Trp84, a large aromatic residue on a helix of the target, lay at the heart of this binding site. The target was a CdiI immunity protein domain-containing protein from Actinoplanes, and the site continued into its loops at residues 35–39 and 87–94.

Target sequence: MDMSDLPEPLRARMAERDARSSMKVLQDFVARYLPEADGVEEMRADFLYTAGYNVSSLRQDLKAIEAVLAERPAAGVLSRLVAWEGNWVLDDPSDEGAARFLGELAQVLREVIGRAEAG

Starting nanobody, numbered sequentially along the chain: QVQLVESGGGSVQAGGSLRLSCAASGSDVSLAMMGWFRQAPGKEREGVAALITEGGITYYADSVKGRFTVSLDNAKNTVYLQMNSLKPEDTALYYCAALGPGGSNSLHRNSKRYWGQGTQVTVSA

Modelled complex:
């Protein structure tokens, strides 16, 4: 479906929904970075590369991680996201393990963003 | 080395049931998660159902909730997909998938993903 074929009020609501869900942003972040990286240091390198031309997207990713972790999603949500969608079955595969891992990635993002903004 | 062998596919009329199975083999295999994907002609592959082998947490696509059940026989390293109330839109090639263990909390690593060859499910109106 082409967005331009919709009535203007509906297009505005659909665009707002697409742009603003913290869970949707986090799902896209996971799909982009987790299956491709062999480890956290490779993800750090990927973030550094992105920061060279689009640090704003990393800020959105960080904000989404923080918002979702603060919400404490329903049981199974975080663990599925990291493992089934992201290819990362941790040795603690529970939601708590997934939350800690996402918190680690948030810290890496903070460091990368801070470095890019200091320039 | 992990090999995943699916069975149980076939043709059925709408409203019918099928049970898929997927046996994992390989001498030193430790699998952390097993489940099912499917791909219909002209569509992208999608996740259907999965479970974590330890503890039994399960996940389902919205389109199959209440109709499909994933389960595991730990002794046989075999995952099953019970498919009830089948619809023509469930017609697809169904793939077993499995994930090996990832890293520890102190050294996280990407999990190895394994795929079966697929088994066809055809649901006629």

At first, the nanobody's Met33, Phe37, Ala50 and Ala97 surrounded target Trp84, while CDR3 reached both loops. A script then mutated the incumbent, the best nanobody so far, one step at a time. Every structure and outcome here was computed, and none was measured in a lab.

## Step 1: A50K/P101R

Ala50 in CDR2 rested against target Trp84, while Pro101 in CDR3 had no lasting contact. Predicted affinity rose sharply, and this variant became the incumbent.

Lys50 still packed against the tryptophan but also hydrogen-bonded to its backbone and to target Asn87. The nanobody shifted, bringing its Tyr59 and Ala61 onto Trp84 in place of Met33 and Phe37. Arg101 made no steady contact, so the likelier contributor was lysine, with its greasy stem and polar tip.

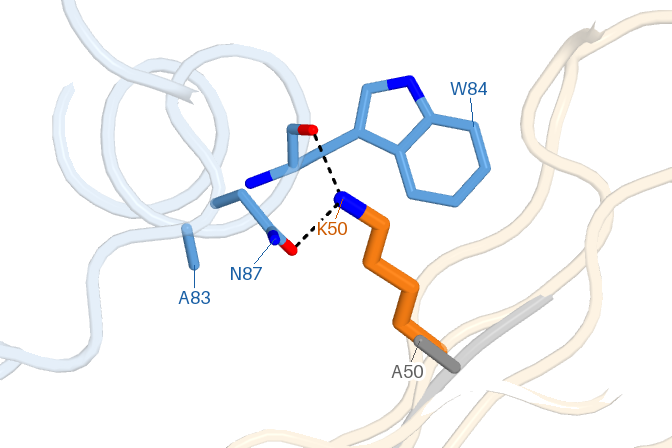
A50K near target Trp84 and Asn87, with the old binder laid onto the new pose (old side chain gray, new orange, target blue). Only one of the repeated predictions is pictured each time, with dashes for its possible hydrogen bonds; a bond that most other predictions lack is treated as absent in the text.

## Step 2: N110H/S111G

In CDR3, Asn110 lay against target Asp38, sharing a backbone hydrogen bond with it, and Ser111 no longer held any contact. The modelled interaction got stronger, and both mutations were kept.

His110 preserved the Asp38 contacts, packed against target Trp88 and hydrogen-bonded to the Asn87 backbone. Bridging the two loops may have helped, as may the flexibility of Gly111, which made no steady contact.

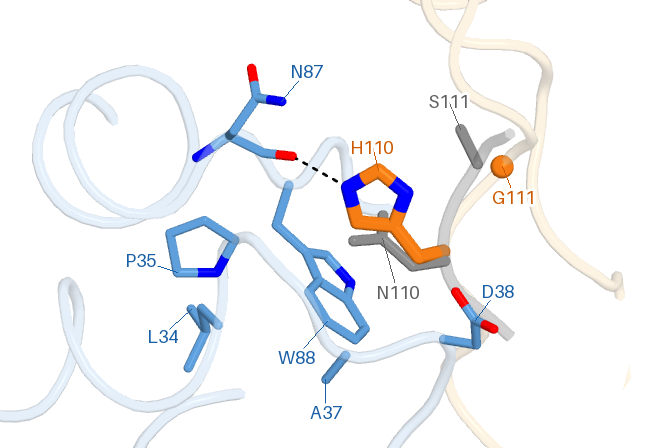
N110H/S111G near target Asp38, Asn87 and Trp88.

## Step 3: I57Y/H108L/H110N

Ile57 in CDR2 had no regular partner. In CDR3, His108 touched target Phe101 and Glu104, and His110 spanned the loops. The combination was predicted to be beneficial and took over as incumbent.

Tyr57 reached target Pro93 and Ser94, while Leu108 packed against target Val40 and paired with its backbone. The restored Asn110 kept most of histidine's contacts. The nanobody's Tyr59 also gained a hydrogen bond to target Ser79, and its Ser106 bonded to Trp88 and Asp91. The broader footprint plausibly explained the gain.

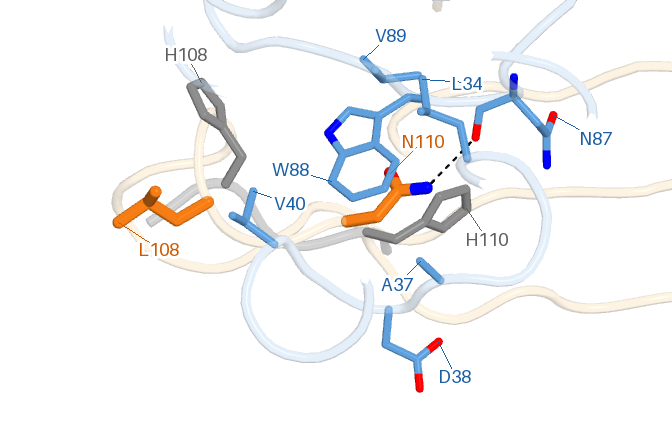
H108L/H110N near target Asp38, Val40, Asn87 and Trp88.

## Step 4: I52V/N110D

Ile52 in CDR2 touched target Pro93, and Asn110 linked target Asp38, Asn87 and Trp88. Predicted affinity fell steeply, so the incumbent stayed.

Val52 still reached the proline, but Asp110 retained only packing against Asp38, and the nanobody's Ser106 lost its hydrogen bonds. Aspartate lacks asparagine's side-chain donor and placed a negative charge beside another, making it the main suspect.

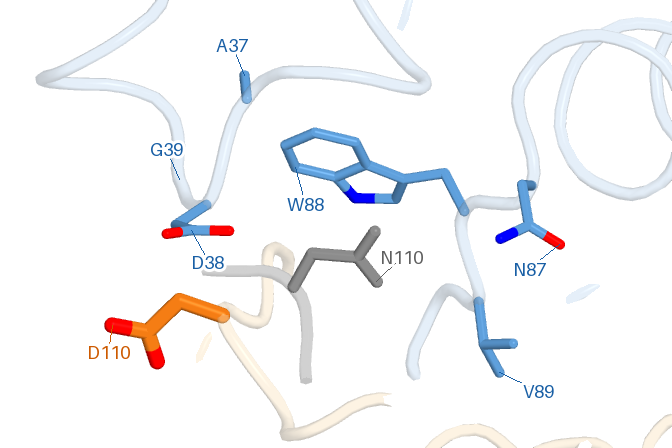
N110D near target Asp38, Asn87 and Trp88.

## Step 5: M33R/K50A

Met33 in CDR1 lay against target Asn87 and Val89, and Lys50 bonded to Trp84 and Asn87. The pair was predicted to be strongly deleterious and was dropped.

No reliable binding arrangement emerged. Alanine could not supply lysine's hydrogen bonds, and arginine may have been a poor neighbour for the nonpolar valine.

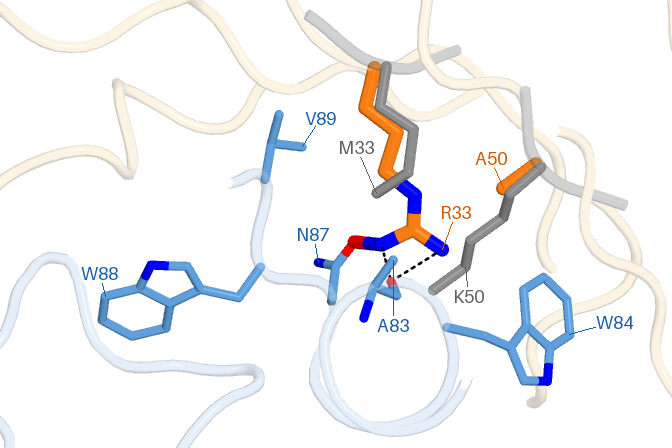
M33R/K50A with target Trp84, Asn87 and Val89.

## Step 6: M33F/Y57I/N105H

Met33 contacted target Asn87 and Val89, Tyr57 covered Pro93 and Ser94, and CDR3's Asn105 grazed Asp91. The modelled interaction got much weaker, leaving the incumbent in place.

Phe33 and His105 contacted the same partners as before. Ile57, however, only brushed target Pro93, which the nanobody's Ile52 also released, and Tyr59 lost its bond to target Ser79. A loosened CDR2 was one plausible cause.

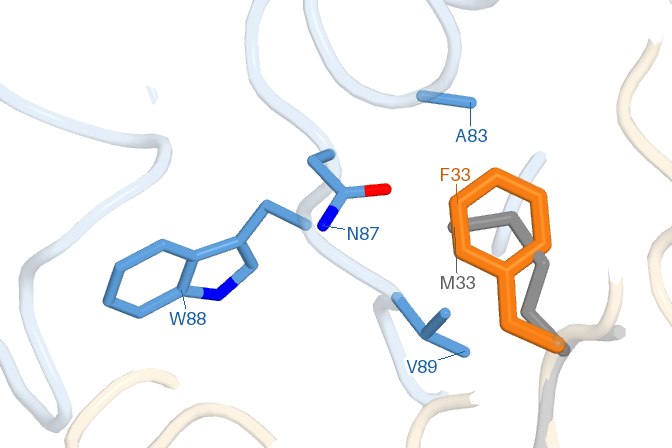
M33F near target Asn87 and Val89.

## Step 7: L99F/S106R/L108V

These three CDR3 mutations replaced Leu99, on target Val89; Ser106, on target Trp88, Leu90 and Asp91; and Leu108, on target Val40. Predicted affinity fell, and none was kept.

The pose moved. Phe99 and Val108 found no stable partners, Arg106 just skimmed target Asp38, and the nanobody's Asn110 lost its hydrogen bonds. The new shapes apparently unseated much of CDR3.

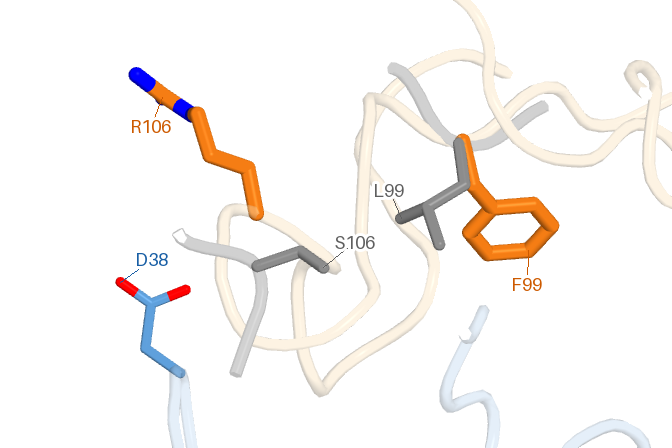
L99F/S106R with target Asp38, the old binder laid onto the new pose.

## Step 8: L99I/S106L

Leu99 packed against target Val89, and Ser106 made several hydrogen bonds along the same loop. The change was predicted to be neutral, and the incumbent held.

Ile99 touched both Val89 and Asn87, whereas Leu106 kept just a backbone bond to target Asp91. Either serine's other bonds mattered little or the added packing offset them.

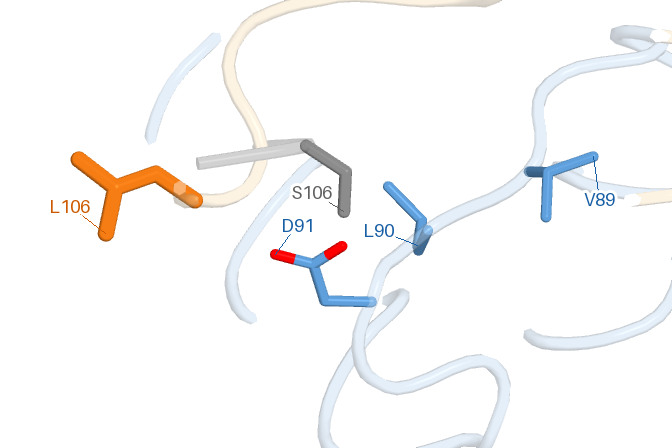
S106L near target Val89, Leu90 and Asp91.

## Step 9: K50L/Y59Q

Lys50 bonded to target Trp84 and Asn87. Its CDR2 neighbour Tyr59 lay along target Arg80, Ala83 and Trp84 and hydrogen-bonded to Ser79. Predicted affinity dropped heavily, and the variant was discarded.

The nanobody could not be placed with confidence. Losing both a polar tip and an aromatic face probably undermined its hold on the helix.

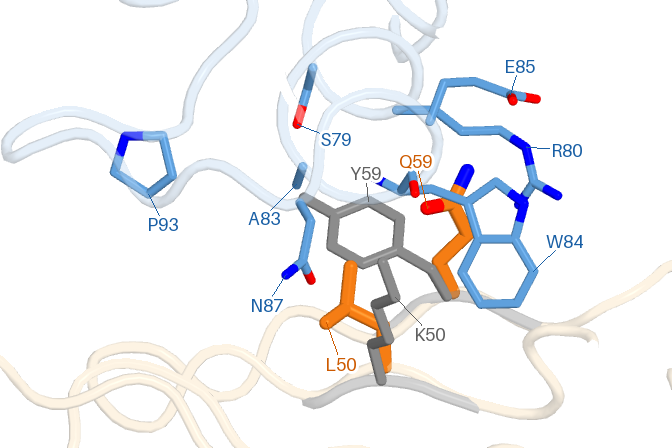
K50L/Y59Q with target Ser79, Arg80, Trp84 and Asn87, the variant laid onto the earlier design's pose.

## Step 10: Y59V/L99F/L108I

Tyr59 covered the target's Trp84 helix, while Leu99 and Leu108 met target Val89 and Val40. The modelled interaction weakened greatly, and the incumbent remained.

The pose was too uncertain to read contacts from. Valine lacks tyrosine's reach and hydroxyl, but either leucine replacement could also have contributed.

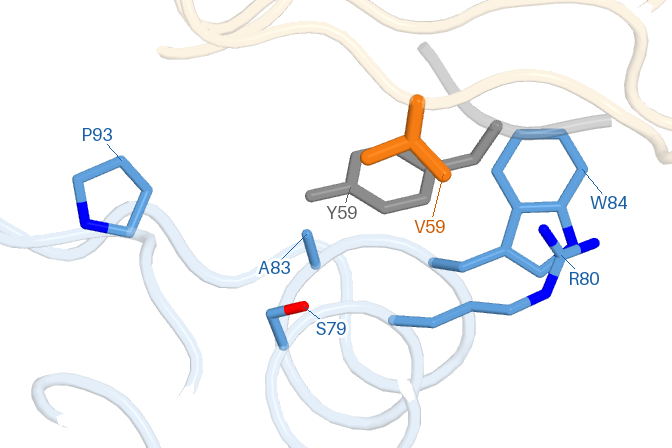
Y59V with target Ser79, Arg80, Ala83 and Trp84.

## Step 11: M33F/Y57L/S106G

Met33, Tyr57 and Ser106 all touched the target's 87–94 loop, at its start, end and middle respectively. This trio was predicted to be highly deleterious and was set aside.

No dependable pose was found. As in step 6, Phe33 arrived together with the loss of Tyr57, so their effects could not be separated.

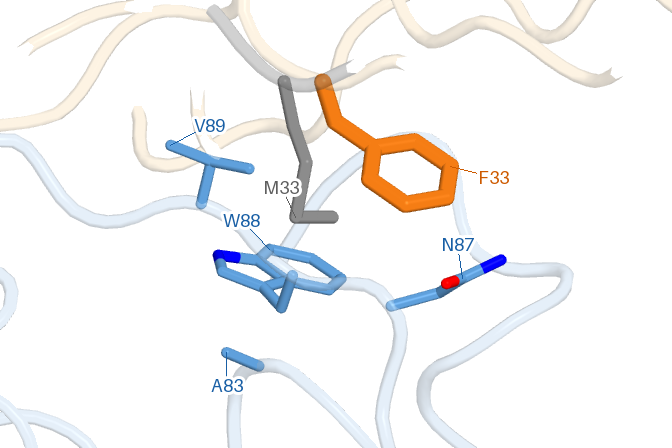
M33F with target Asn87, Trp88 and Val89.

## Step 12: L31I/K50A/L99G

Leu31 in CDR1 had no steady partner, Lys50 bonded to target Trp84 and Asn87, and Leu99 touched target Val89. Predicted affinity fell a long way, so nothing was carried forward.

Ala50 packed against Trp84 without hydrogen bonds, Gly99 hardly reached Asn87, and Ile31 remained unengaged. The pose shifted, returning the nanobody's Phe37 to Trp84 as in the starting design. That partial reversal suggested lysine had helped set the orientation.

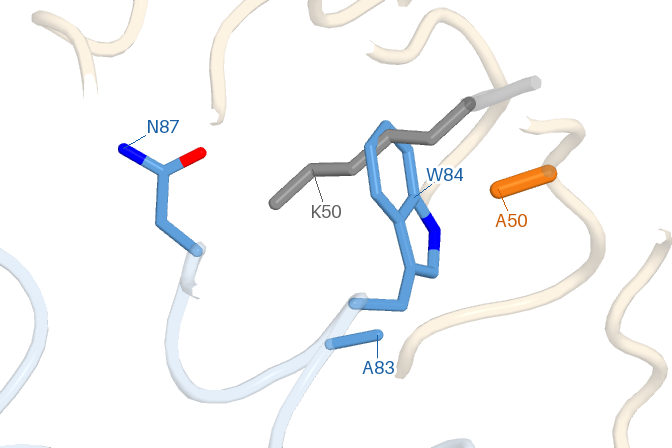
K50A near target Ala83, Trp84 and Asn87.

## Step 13: L99I/N105G

Leu99 sat on target Val89, and Asn105 made only glancing contact with target Asp91. Predicted affinity was essentially unchanged, and the incumbent stood.

Ile99 again added target Asn87 to its contacts, while Gly105 had no steady partner. The nanobody's Ser106 lost its hydrogen bonds, a further hint that they were dispensable, at least alongside Ile99.

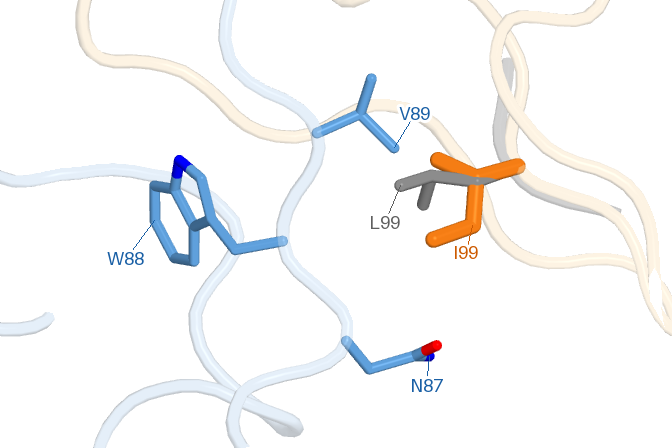
L99I near target Asn87, Trp88 and Val89.

## Step 14: Y59T/R109H

Tyr59 spanned the target helix from Ser79 to Trp84, while CDR3's Arg109 lightly touched target Asp38, Gly39 and Trp88. The modelled interaction became far weaker, and both mutations were rejected.

There was no trustworthy pose. Threonine's hydroxyl, on so short a side chain, probably could not stand in for tyrosine, though losing a positive charge near Asp38 may also have mattered.

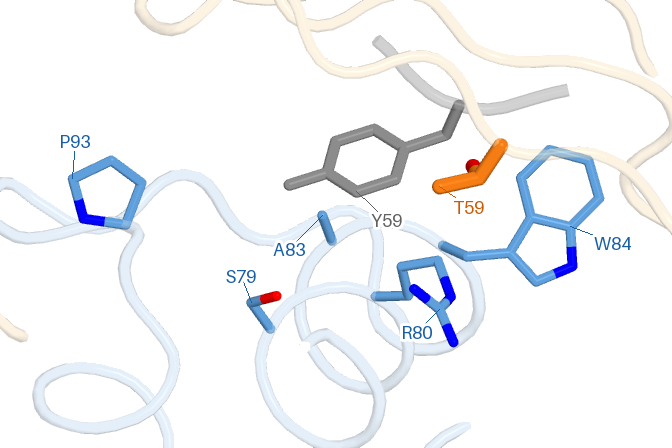
Y59T with target Ser79, Arg80, Ala83 and Trp84.

## Step 15: Y59L/L108D

Tyr59 lay on the target's Trp84 helix, and Leu108 held target Val40. Predicted affinity declined sharply, and the incumbent was retained.

Leu59 still touched Ala83 and Trp84 but missed Ser79 and Arg80, and the nanobody's Ile52 and Tyr57 left target Pro93. Asp108 only grazed target Gly39 and Val40, a nonpolar spot seemingly ill suited to its charge.

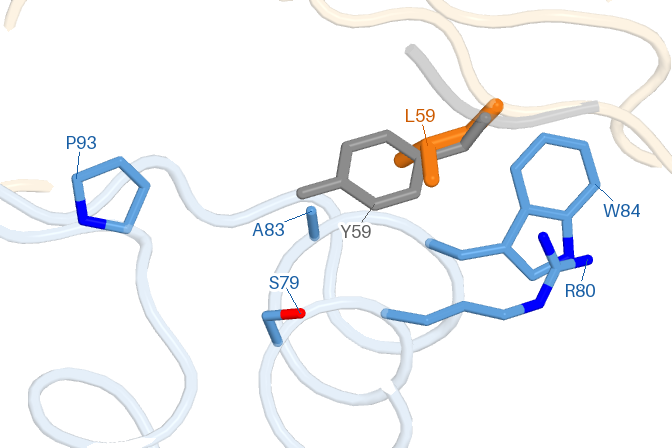
Y59L near target Ser79, Arg80, Ala83 and Trp84.

## What this target wants

The best design came from step 3 and carried A50K/I57Y/P101R/H108L/S111G. Its predicted affinity was far above the starting nanobody's, although the modelled interface was only moderately confident.

Final sequence: QVQLVESGGGSVQAGGSLRLSCAASGSDVSLAMMGWFRQAPGKEREGVAKLITEGGYTYYADSVKGRFTVSLDNAKNTVYLQMNSLKPEDTALYYCAALGRGGSNSLLRNGKRYWGQGTQVTVSA

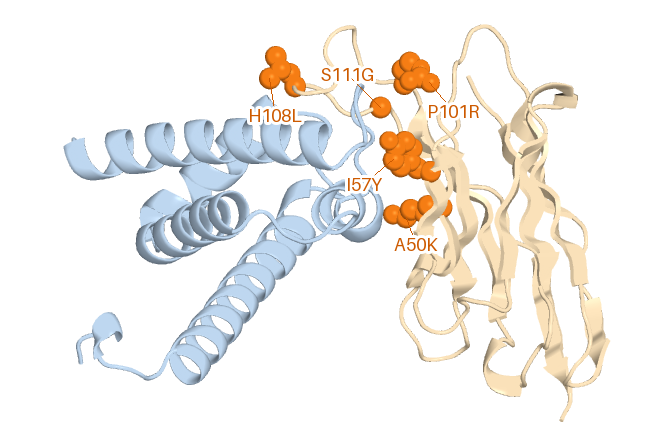
The final complex, with the target pale blue, the nanobody pale orange and side chains that differ from the start as orange spheres.

The predictions favored a CDR2 built around target Trp84: a long hydrogen-bond donor, lysine, at position 50, and tyrosine at 59 to cover the helix and reach Ser79. Every variant that replaced either fared much worse, though always with other mutations present. Tyr57 and Ile52 extended the interface to target Pro93.

Elsewhere, the predictions favored methionine at 33 and leucine or isoleucine at 99 against target Val89, leucine at 108 against target Val40, and a neutral donor, asparagine or histidine, at 110 between the two loops. Positions 105 and 106 looked more forgiving. The changes to avoid, on this computed evidence, were aspartate at 108 or 110, phenylalanine at 33 or 99, and smaller side chains at 50, 57 or 59.